The binder covered a patch of strands and adjoining loops on a FimD/PapC C-terminal domain-containing protein from Enterobacter agglomerans. Structures and outcomes alike were computed, so the effects described here are plausible but untested predictions.

Target: MPTAGAIIPVKFKIRVGAKAIITLLQPDSTKVPFGSVVRISSDSGNEGIVDNDGKVYMSGLPPEGNLTVIGKTQSLKCPYHLIKNDEAHGLNFFTAKCK

Starting antibody Fv: VH: QVQLPESGPRLVKPSETLSLTCSVSGESVNSSNYHWTWIRQHPGKGLEWIGNILNAALINYSPSLKTRLTISIDTSKNQFYLRLNSATAADTAVYYCARLKRQIGGLGGGFFIIDVWGQGTTVTVSS VL: DIVMTQSPLSLPVTPGEPASISCRSSQSVLDFFGNLQLDWYLQKPGQSPQLLIYLASNRFSGVPDRFSGSGSGTYFTLKISRVEAEDVGVYYCMQMVQFPPTFGQGTKVEIK

This is the structural model for those sequences.
Amino acid sequence: MPTAGAIIPVKFKIRVGAKAIITLLQPDSTKVPFGSVVRISSDSGNEGIVDNDGKVYMSGLPPEGNLTVIGKTQSLKCPYHLIKNDEAHGLNFFTAKCK
Amino acid sequence: QVQLPESGPRLVKPSETLSLTCSVSGESVNSSNYHWTWIRQHPGKGLEWIGNILNAALINYSPSLKTRLTISIDTSKNQFYLRLNSATAADTAVYYCARLKRQIGGLGGGFFIIDVWGQGTTVTVSS
Amino acid sequence: DIVMTQSPLSLPVTPGEPASISCRSSQSVLDFFGNLQLDWYLQKPGQSPQLLIYLASNRFSGVPDRFSGSGSGTYFTLKISRVEAEDVGVYYCMQMVQFPPTFGQGTKVEIK
């Protein structure tokens, strides 16, 4: 009967990001235009496209950070800070004002 | 290859609920790249957008239908659904499910196209 | 809602000749980025609609180059340079610059 003792490398876990429906506002408080492309500023792995009423679905969100709204001539930076949800599985809903 | 067969009753009585199922194959209904869409075609008339859903979370309804309309998703069955309450003869149509795919244009903005359609199912609302 | 109006509603054609279909929107379909959010669909007899042209002028994959789209703002044209028998069906324009997306009434193309 074979027996083996082996050293197994420790692998660092990757943090799972949050899911959210985000309402994005321009600096003048108007909604970000339909069709605007949104990225997580530190991670371009998930892109969103702004839908009706300035809303976008994003996943993989860190607890805080910035979203980048890709503009025609310049981009907007939209800081956010998630409020902890006791339901643990919930979809987050928040508004981020861009600058 | 993605396919979107529609199913459900072909005859609905007035005032009853019209309920349809779209079974998605070849792609996950929970993908963040797609809005799962209902569109109908009235007899002898054109196409009317009904609504769509992304990830059970981002839902858009036709304003003219929204008080009677529910669109939902079941990720375990890889299906999405249309429920239209209080049916009338005006709801008689061919109903399509469709995939709305997000794209980025050459000028830097995003846009959506309908790149996959189901074959359609006829629903008649009649006593 | 943006109203899409197509002309003509019926278009009898002779094979080998050009055809032209127009679509007018009640509001501009030009988005913030300069994209014209206007698509064309063809529904062949007994089939589901299929995408032909997106963003006013781009042919979708597999669409023959005899199909071309053009336009600006509120007025758009789909042209078929040489109509073939397989091109019969109902052509629809559609805007997606704002919700709800809306379609034109359709243009029925048929062989004379």
């Amino acid at each position: 009967m074979p027996t083996a003792g082996a050293i197994i490398p420790v692998k660092f876990k990757i943090r799972v990001g949050a899911k959210a429906i985000i309402t994005l506002l321009q600096p003048d408080s108007t909604k970000v235009p339909f069709g605007s492309v949104v990225r997580i500023s530190s991670d371009s792995g998930n892109e969103g496209i702004v839908d009706n009423d300035g809303k976008v679905y994003m996943s993989g969100l860190p607890p805080e950070g910035n979203l980048t709204v890709i503009g025609k001539t310049q981009s907007l930076k939209c800081p956010y800070h998630l409020i902890k949800n006791d339901e643990a599985h919930g979809l987050n809903f928040f508004t981020a004002k861009c600058k | 290859q993605v396919q979107l067969p529609e199913s459900g009753p072909r005859l609905v009585k007035p005032s009853e609920t019209l309920s349809l199922t779209c079974s998605v194959s070849g792609e996950s209904v929970n993908s963040s790249n797609y809005h799962w869409t209902w569109i109908r075609q009235h007899p002898g008339k054109g196409l009317e957008w009904i609504g769509n859903i992304l990830n059970a979370a981002l839902i858009n309804y036709s304003p003219s239908l929204k008080t009677r309309l529910t669109i939902s998703i079941d990720t375990s069955k890889n299906q999405f659904y249309l429920r239209l309450n209080s049916a009338t003869a005006a709801d008689t149509a061919v109903y399509y499910c469709a995939r709305l795919k997000r794209q980025i244009g050459g000028l830097g903005g995003g846009f959506f196209i309908i790149d996959v359609w189901g074959q359609g199912t006829t629903v008649t609302v009649s006593s | 809602d943006i109203v899409m109006t197509q002309s003509p509603l019926s278009l009898p054609v002779t094979p080998g000749e050009p055809a032209s279909i127009s679509c007018r929107s009640s509001q501009s379909v030009l988005d913030f980025f300069g994209n014209l959010q206007l698509d064309w669909y063809l529904q062949k007899p007994g089939q589901s609609p299929q995408l032909l042209i997106y963003l006013a002028s781009n042919r979708f994959s597999g669409v023959p180059d005899r199909f071309s789209g053009s336009g600006s703002g509120t007025y758009f044209t789909l042209k078929i340079s040489r109509v073939e028998a397989e091109d019969v069906g109902v052509y629809y324009c559609m805007q997606m610059v704002q919700f709800p997306p809306t379609f034109g009434q359709g243009t029925k193309v048929e062989i004379k």

Numbering is sequential along each chain. H: and L: mark the binder's heavy and light chains, and unprefixed residues are the target's. Initially, CDR-H2 lay against Ile21, Asp51 and Tyr57, CDR-H3 reached Phe34, Gly35, Val37, Glu47 and Ile49, and CDR-L1 met Pro33 and Lys72. Each variant was built from and compared with the template, the best design up to then.

## Variant 1

Replacing H:glycine 110 with phenylalanine and L:methionine 96 with valine ranked far worse. In CDR-H3, H:Gly110 had made a backbone-to-backbone hydrogen bond with Gly35, while L:Met96 in CDR-L3 only grazed Phe34. No reliable pose emerged, perhaps because the ring crowded that backbone pairing.

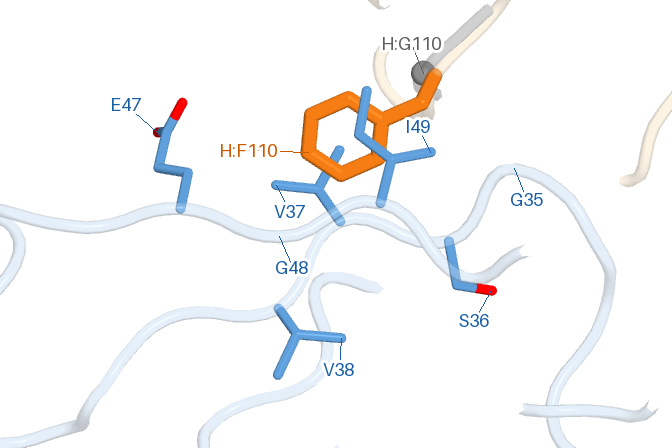
H:glycine 110 to phenylalanine is overlaid on the template pose near Gly35 and Val37, with old side chains gray, new ones orange and target residues blue. Dashes in these pictures mark polar contacts in a single prediction; the text counts only contacts that most of the models share.

## Variant 2

With H:leucine 58 to phenylalanine, H:glutamine 103 to tryptophan and L:phenylalanine 99 to leucine, the modelled interaction got much weaker. H:Leu58 in CDR-H2 had rested against Ile21 and Asp51, H:Gln103 had brushed Ile49, and L:Phe99 had leaned on Asn52. The model could not place this variant confidently, and no single replacement could be blamed.

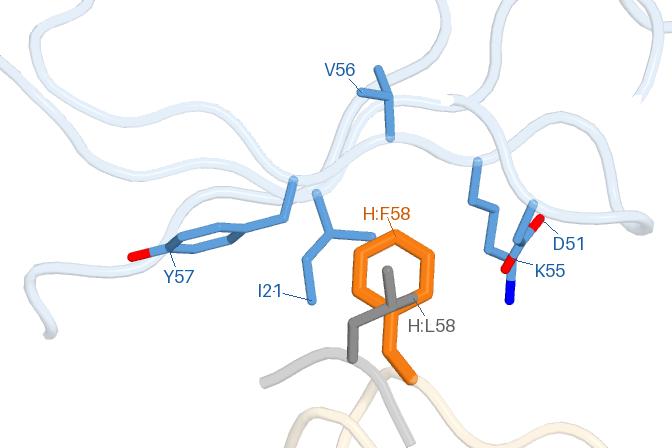
H:leucine 58 to phenylalanine is shown with Ile21, Asp51 and Tyr57.

## Variant 3

H:histidine 35 to phenylalanine and H:arginine 102 to methionine left the ranking about level. In CDR-H1, the histidine's faint contact with Asp51 disappeared. Methionine kept arginine's packing on Ile49 but not its hydrogen bond to the Glu47 backbone. H:Ile104 gained contact with Glu47, possibly offsetting the loss of hydrogen bonds from H:Asn55 to Tyr57 and H:Asn60 to Asp51.

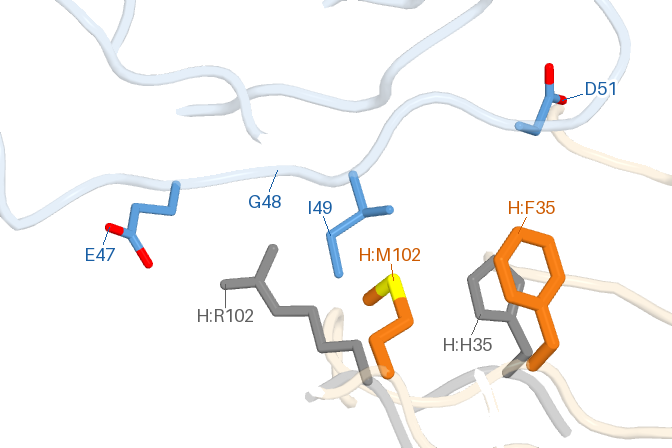
H:arginine 102 to methionine and H:histidine 35 to phenylalanine appear with Glu47, Ile49 and Asp51.

## Variant 4

The predicted effect of H:isoleucine 104 to glutamine with H:glycine 110 to asparagine was strongly negative. These CDR-H3 replacements put amides where a hydrophobic side chain had met Val37 and glycine had paired with Gly35. Either might explain why no trustworthy pose remained.

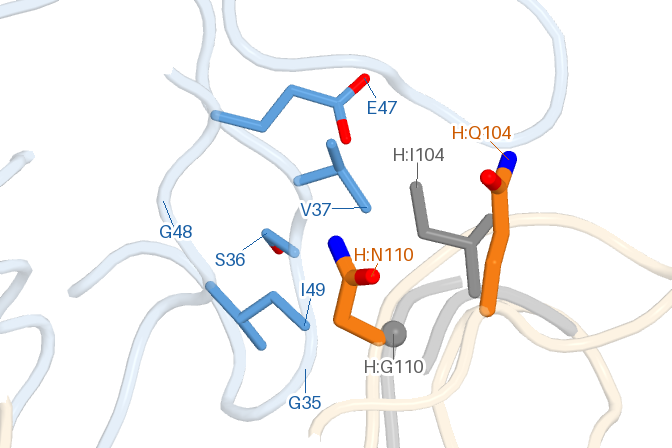
H:isoleucine 104 to glutamine and H:glycine 110 to asparagine are overlaid on the template pose near Val37 and Gly35.

## Variant 5

H:leucine 54 to serine plus H:leucine 58 to methionine was far inferior by the score. The first leucine had lain against Tyr57, the second against Ile21 and Asp51. Serine offers little nonpolar surface and methionine lacks leucine's branch, so poorer CDR-H2 packing may explain the uncertain placement.

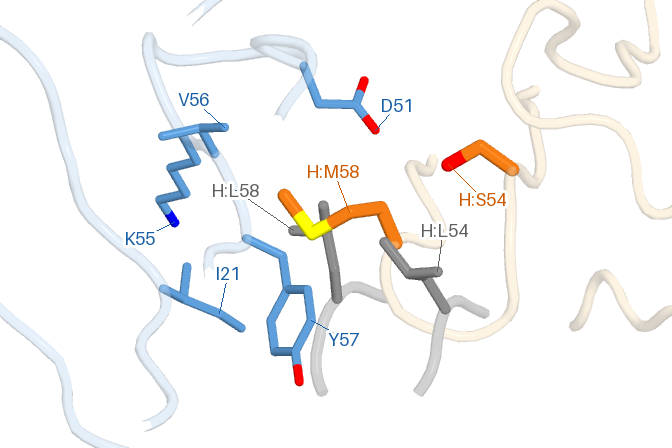
H:leucine 54 to serine and H:leucine 58 to methionine are shown with Ile21, Asp51 and Tyr57.

## Variant 6

Together, H:leucine 58 to proline, H:isoleucine 104 to phenylalanine and H:glycine 108 to aspartate ranked much worse. Besides altering the Ile21 contact, they added bulk and charge near Val37, which H:Ile104 had packed against and H:Gly108 had skimmed. Without a dependable pose, the cause stayed unresolved.

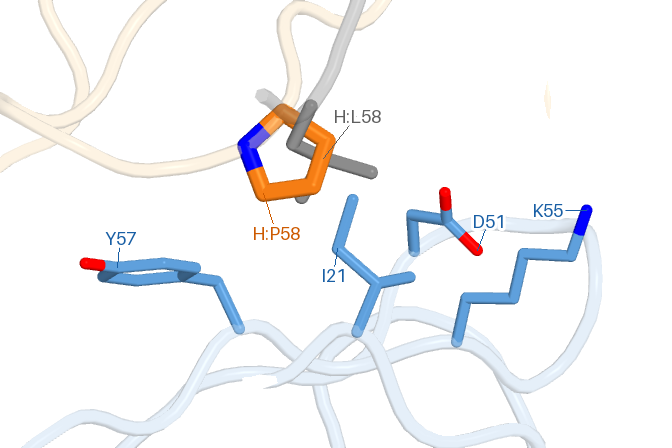
H:leucine 58 to proline appears with Ile21, Asp51 and Tyr57.

## Variant 7

H:glycine 110 to arginine alone made the modelled interaction far weaker, leaving no credible pose. This isolated the position. Pairing with the Gly35 backbone probably required a close approach, or a backbone shape, that glycine allows by having no side chain.

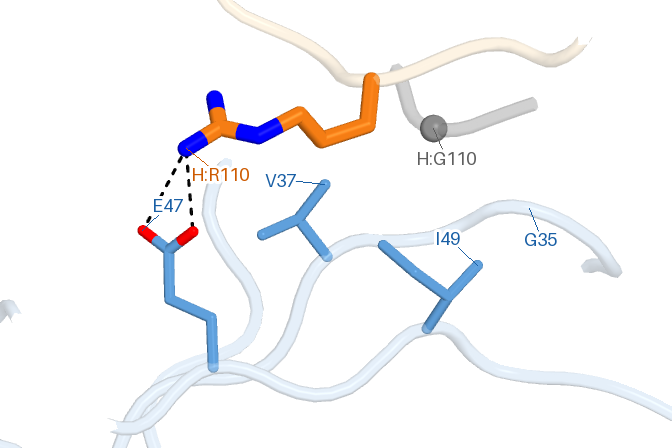
H:glycine 110 to arginine is shown with Gly35, Val37 and Ile49.

## Variant 8

L:phenylalanine 32 to histidine had a positive predicted effect. This CDR-L1 ring stayed on Pro33 but traded packing on Lys72 for a hydrogen bond to Ser36, which phenylalanine's side chain cannot make. Elsewhere, H:Gly106 paired backbones with Ala6 and L:Asn58 reached Gly5, while H:Ala57 left Leu91. The added contacts may explain the gain, and this variant became the template.

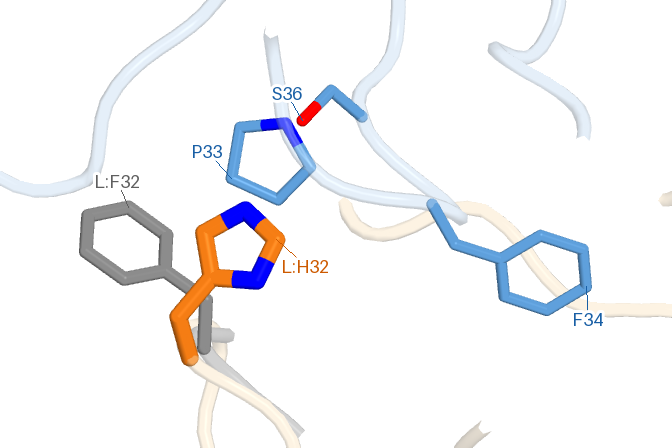
L:phenylalanine 32 to histidine is shown near Pro33 and Ser36, with the old binder overlaid on the new pose.

## Variant 9

Combining H:glycine 110 to aspartate with L:asparagine 58 to leucine ranked far worse and gave no convincing pose. The Gly35 pairing was probably disturbed again, although changing the CDR-L2 contact with Gly5 could have contributed.

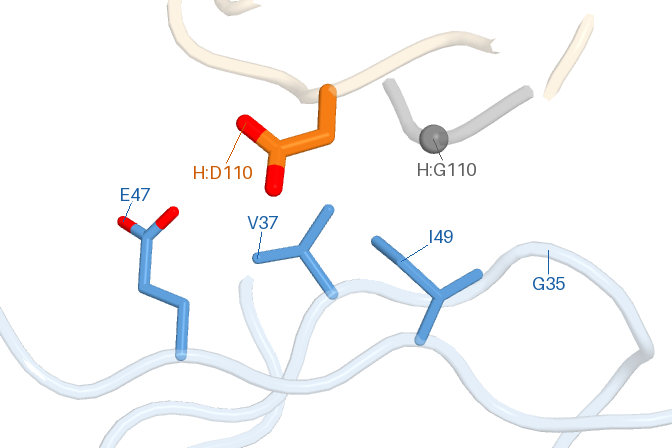
H:glycine 110 to aspartate appears with Gly35, Val37 and Glu47.

## Variant 10

For H:leucine 58 to phenylalanine with L:histidine 32 to tyrosine, the predicted effect was sharply negative. The leucine had been fitting against Ile21, Asp51 and Lys55, and the histidine had bonded to Ser36. As in variant 2, a ring at H:58 accompanied an unreliable pose, suggesting a poor fit there.

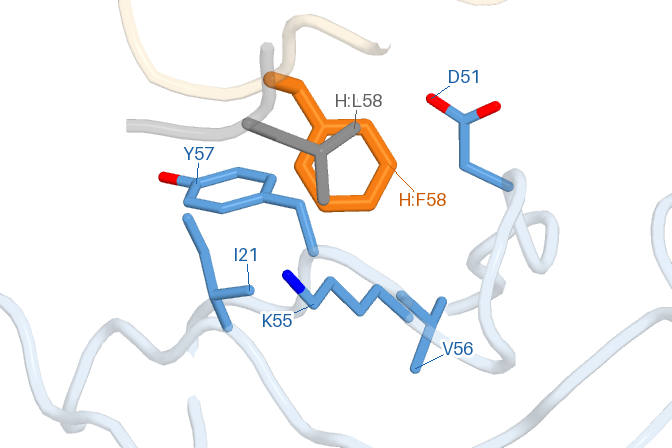
H:leucine 58 to phenylalanine is drawn with Ile21, Asp51 and Lys55.

## Variant 11

H:serine 32 to tyrosine, H:asparagine 60 to valine and H:glycine 110 to serine proved far inferior by the score, with no secure placement. Tyrosine added bulk beside Tyr57, and valine could not reproduce asparagine's hydrogen bond to Asp51. Even serine may have been too large opposite Gly35, but the effects were inseparable.

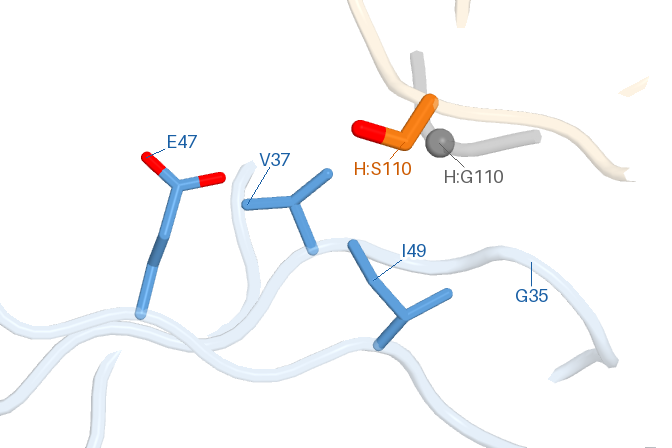
H:glycine 110 to serine is shown with Gly35, Val37 and Ile49.

## Variant 12

With L:histidine 32 to tyrosine, L:valine 97 to isoleucine and L:phenylalanine 99 to asparagine, the modelled interaction got stronger. Tyrosine gave up the Ser36 bond and packed on Pro33 and Lys72. In CDR-L3, the longer isoleucine turned a glancing contact with Phe34 into packing, while asparagine only skimmed Asn52.

The pose shifted: H:Ala57 gained Tyr57 and Leu91, L:Phe33 gained Gly35, and H:His35 and H:Leu58 lost their contacts with Asp51. Better nonpolar packing may have outweighed those losses. All three replacements entered the template.

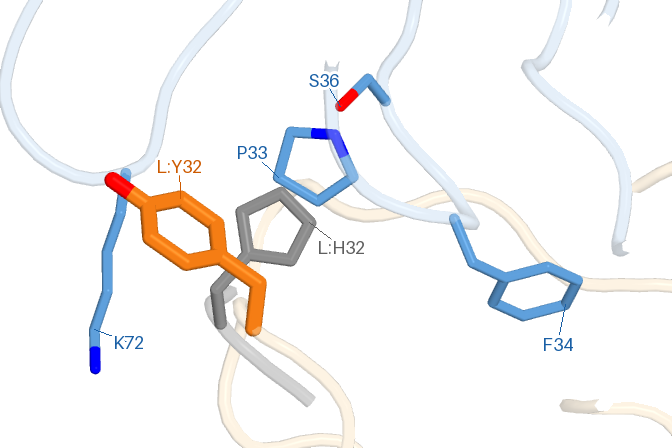
L:histidine 32 to tyrosine appears with Pro33, Ser36 and Lys72.

## Variant 13

L:tyrosine 32 to phenylalanine had an essentially neutral predicted effect. The ring still met Pro33 and Lys72, and the residue added a backbone hydrogen bond to Lys72. The hydroxyl thus seemed dispensable, hinting that variant 12 owed much to its CDR-L3 pair. The template kept tyrosine.

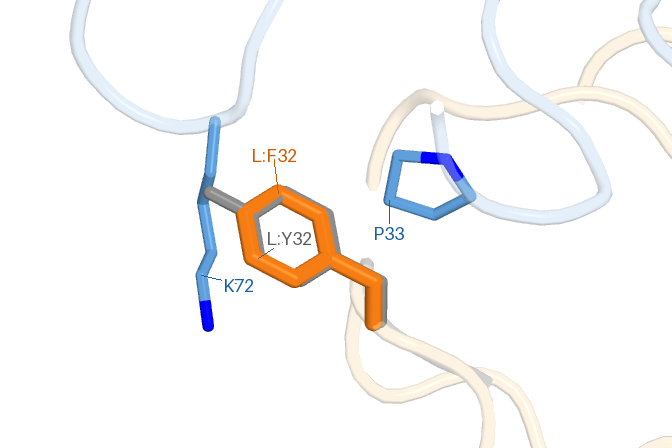
L:tyrosine 32 to phenylalanine is shown with Pro33 and Lys72.

## Variant 14

L:glutamine 98 to asparagine ranked about the same and was not adopted. A faint CDR-L3 contact with Asn52 became a backbone hydrogen bond. Such bonds replace bonds to water, which may be why it brought no clear benefit.

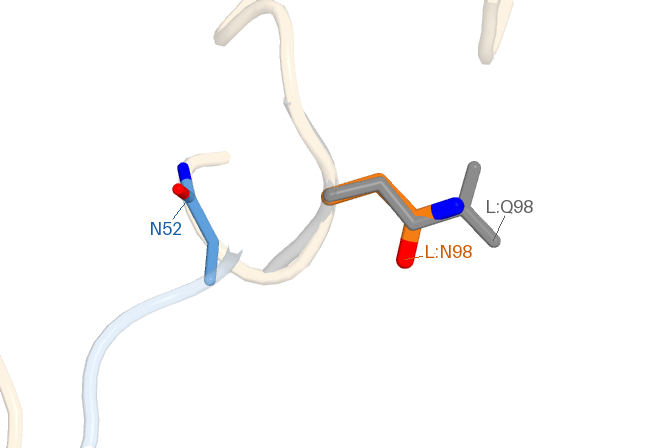
L:glutamine 98 to asparagine is shown near Asn52, with the old binder overlaid on the new pose.

## Variant 15

On its own, H:leucine 58 to asparagine ranked far worse, and the pose became unreliable. Leucine had been nestled among Ile21, Lys55 and Tyr57. Asparagine is similar in size but polar, so nonpolar character probably mattered. The earlier phenylalanine, methionine and proline variants suggested that shape did too, though each carried other replacements.

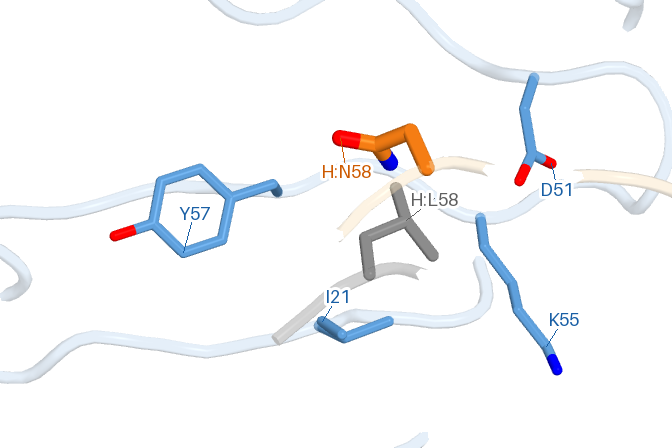
H:leucine 58 to asparagine appears with Ile21, Lys55 and Tyr57.

## Variant 16

H:arginine 102 to methionine with H:glutamine 103 to glycine was superior by the score, and both were kept. Methionine again preserved packing on Ile49 without the Glu47 bond. Glycine lightly touched Ile8 and Val10 as well as Ile49. Removing charge and bulk may have helped CDR-H3 settle against this hydrophobic patch, but neither replacement was tested alone.

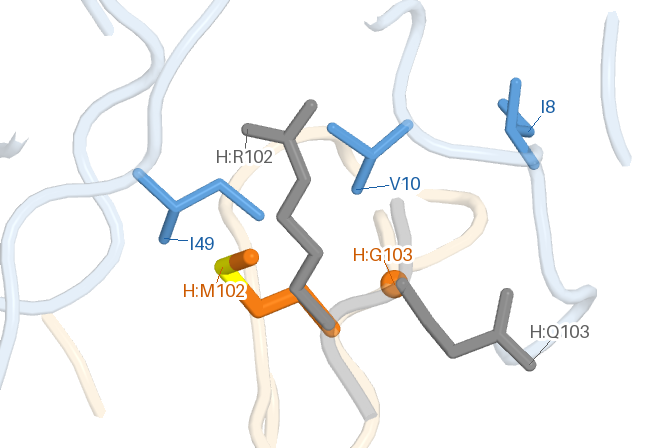
H:arginine 102 to methionine and H:glutamine 103 to glycine are shown near Ile8, Val10 and Ile49, with the old binder overlaid on the new pose.

## The resulting design

Variant 16 was the best overall and ranked far better than the start, with a confidently predicted interface. It carried H:Met102, H:Gly103, L:Tyr32, L:Ile97 and L:Asn99.

Final sequence: VH: QVQLPESGPRLVKPSETLSLTCSVSGESVNSSNYHWTWIRQHPGKGLEWIGNILNAALINYSPSLKTRLTISIDTSKNQFYLRLNSATAADTAVYYCARLKMGIGGLGGGFFIIDVWGQGTTVTVSS VL: DIVMTQSPLSLPVTPGEPASISCRSSQSVLDYFGNLQLDWYLQKPGQSPQLLIYLASNRFSGVPDRFSGSGSGTYFTLKISRVEAEDVGVYYCMQMIQNPPTFGQGTKVEIK

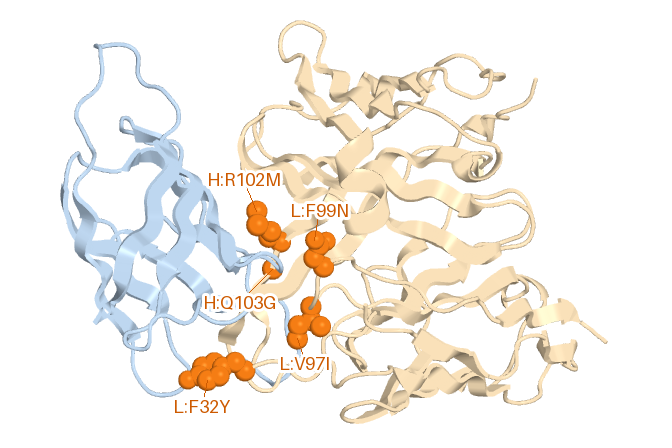
The whole complex shows the target in pale blue and the binder in pale orange, with side chains that differ from the start as orange spheres.

## What the target wants

The predictions favored nonpolar packing alongside close backbone pairing. In CDR-H2, that meant H:Leu58 against Ile21, with H:Leu54 and H:Asn55 at Tyr57 and the amide of H:Asn60 at Asp51. In CDR-H3, H:Gly110, H:Gly106 and H:Ile104 paired backbones with Gly35, Ala6 and Ile8, respectively. Hydrophobic side chains covered the nearby surface: H:Met102 and H:Phe112 on Ile49, H:Ile104 on Val10 and Val37, and H:Phe111 on Ile7. The light chain supplied an aromatic ring at L:32 against Pro33 and the aliphatic L:Ile97 against Phe34.

The clearest things to avoid were a side chain at H:110 and any departure from leucine at H:58. Every such variant ranked far worse, although only arginine at H:110 and asparagine at H:58 were tested alone.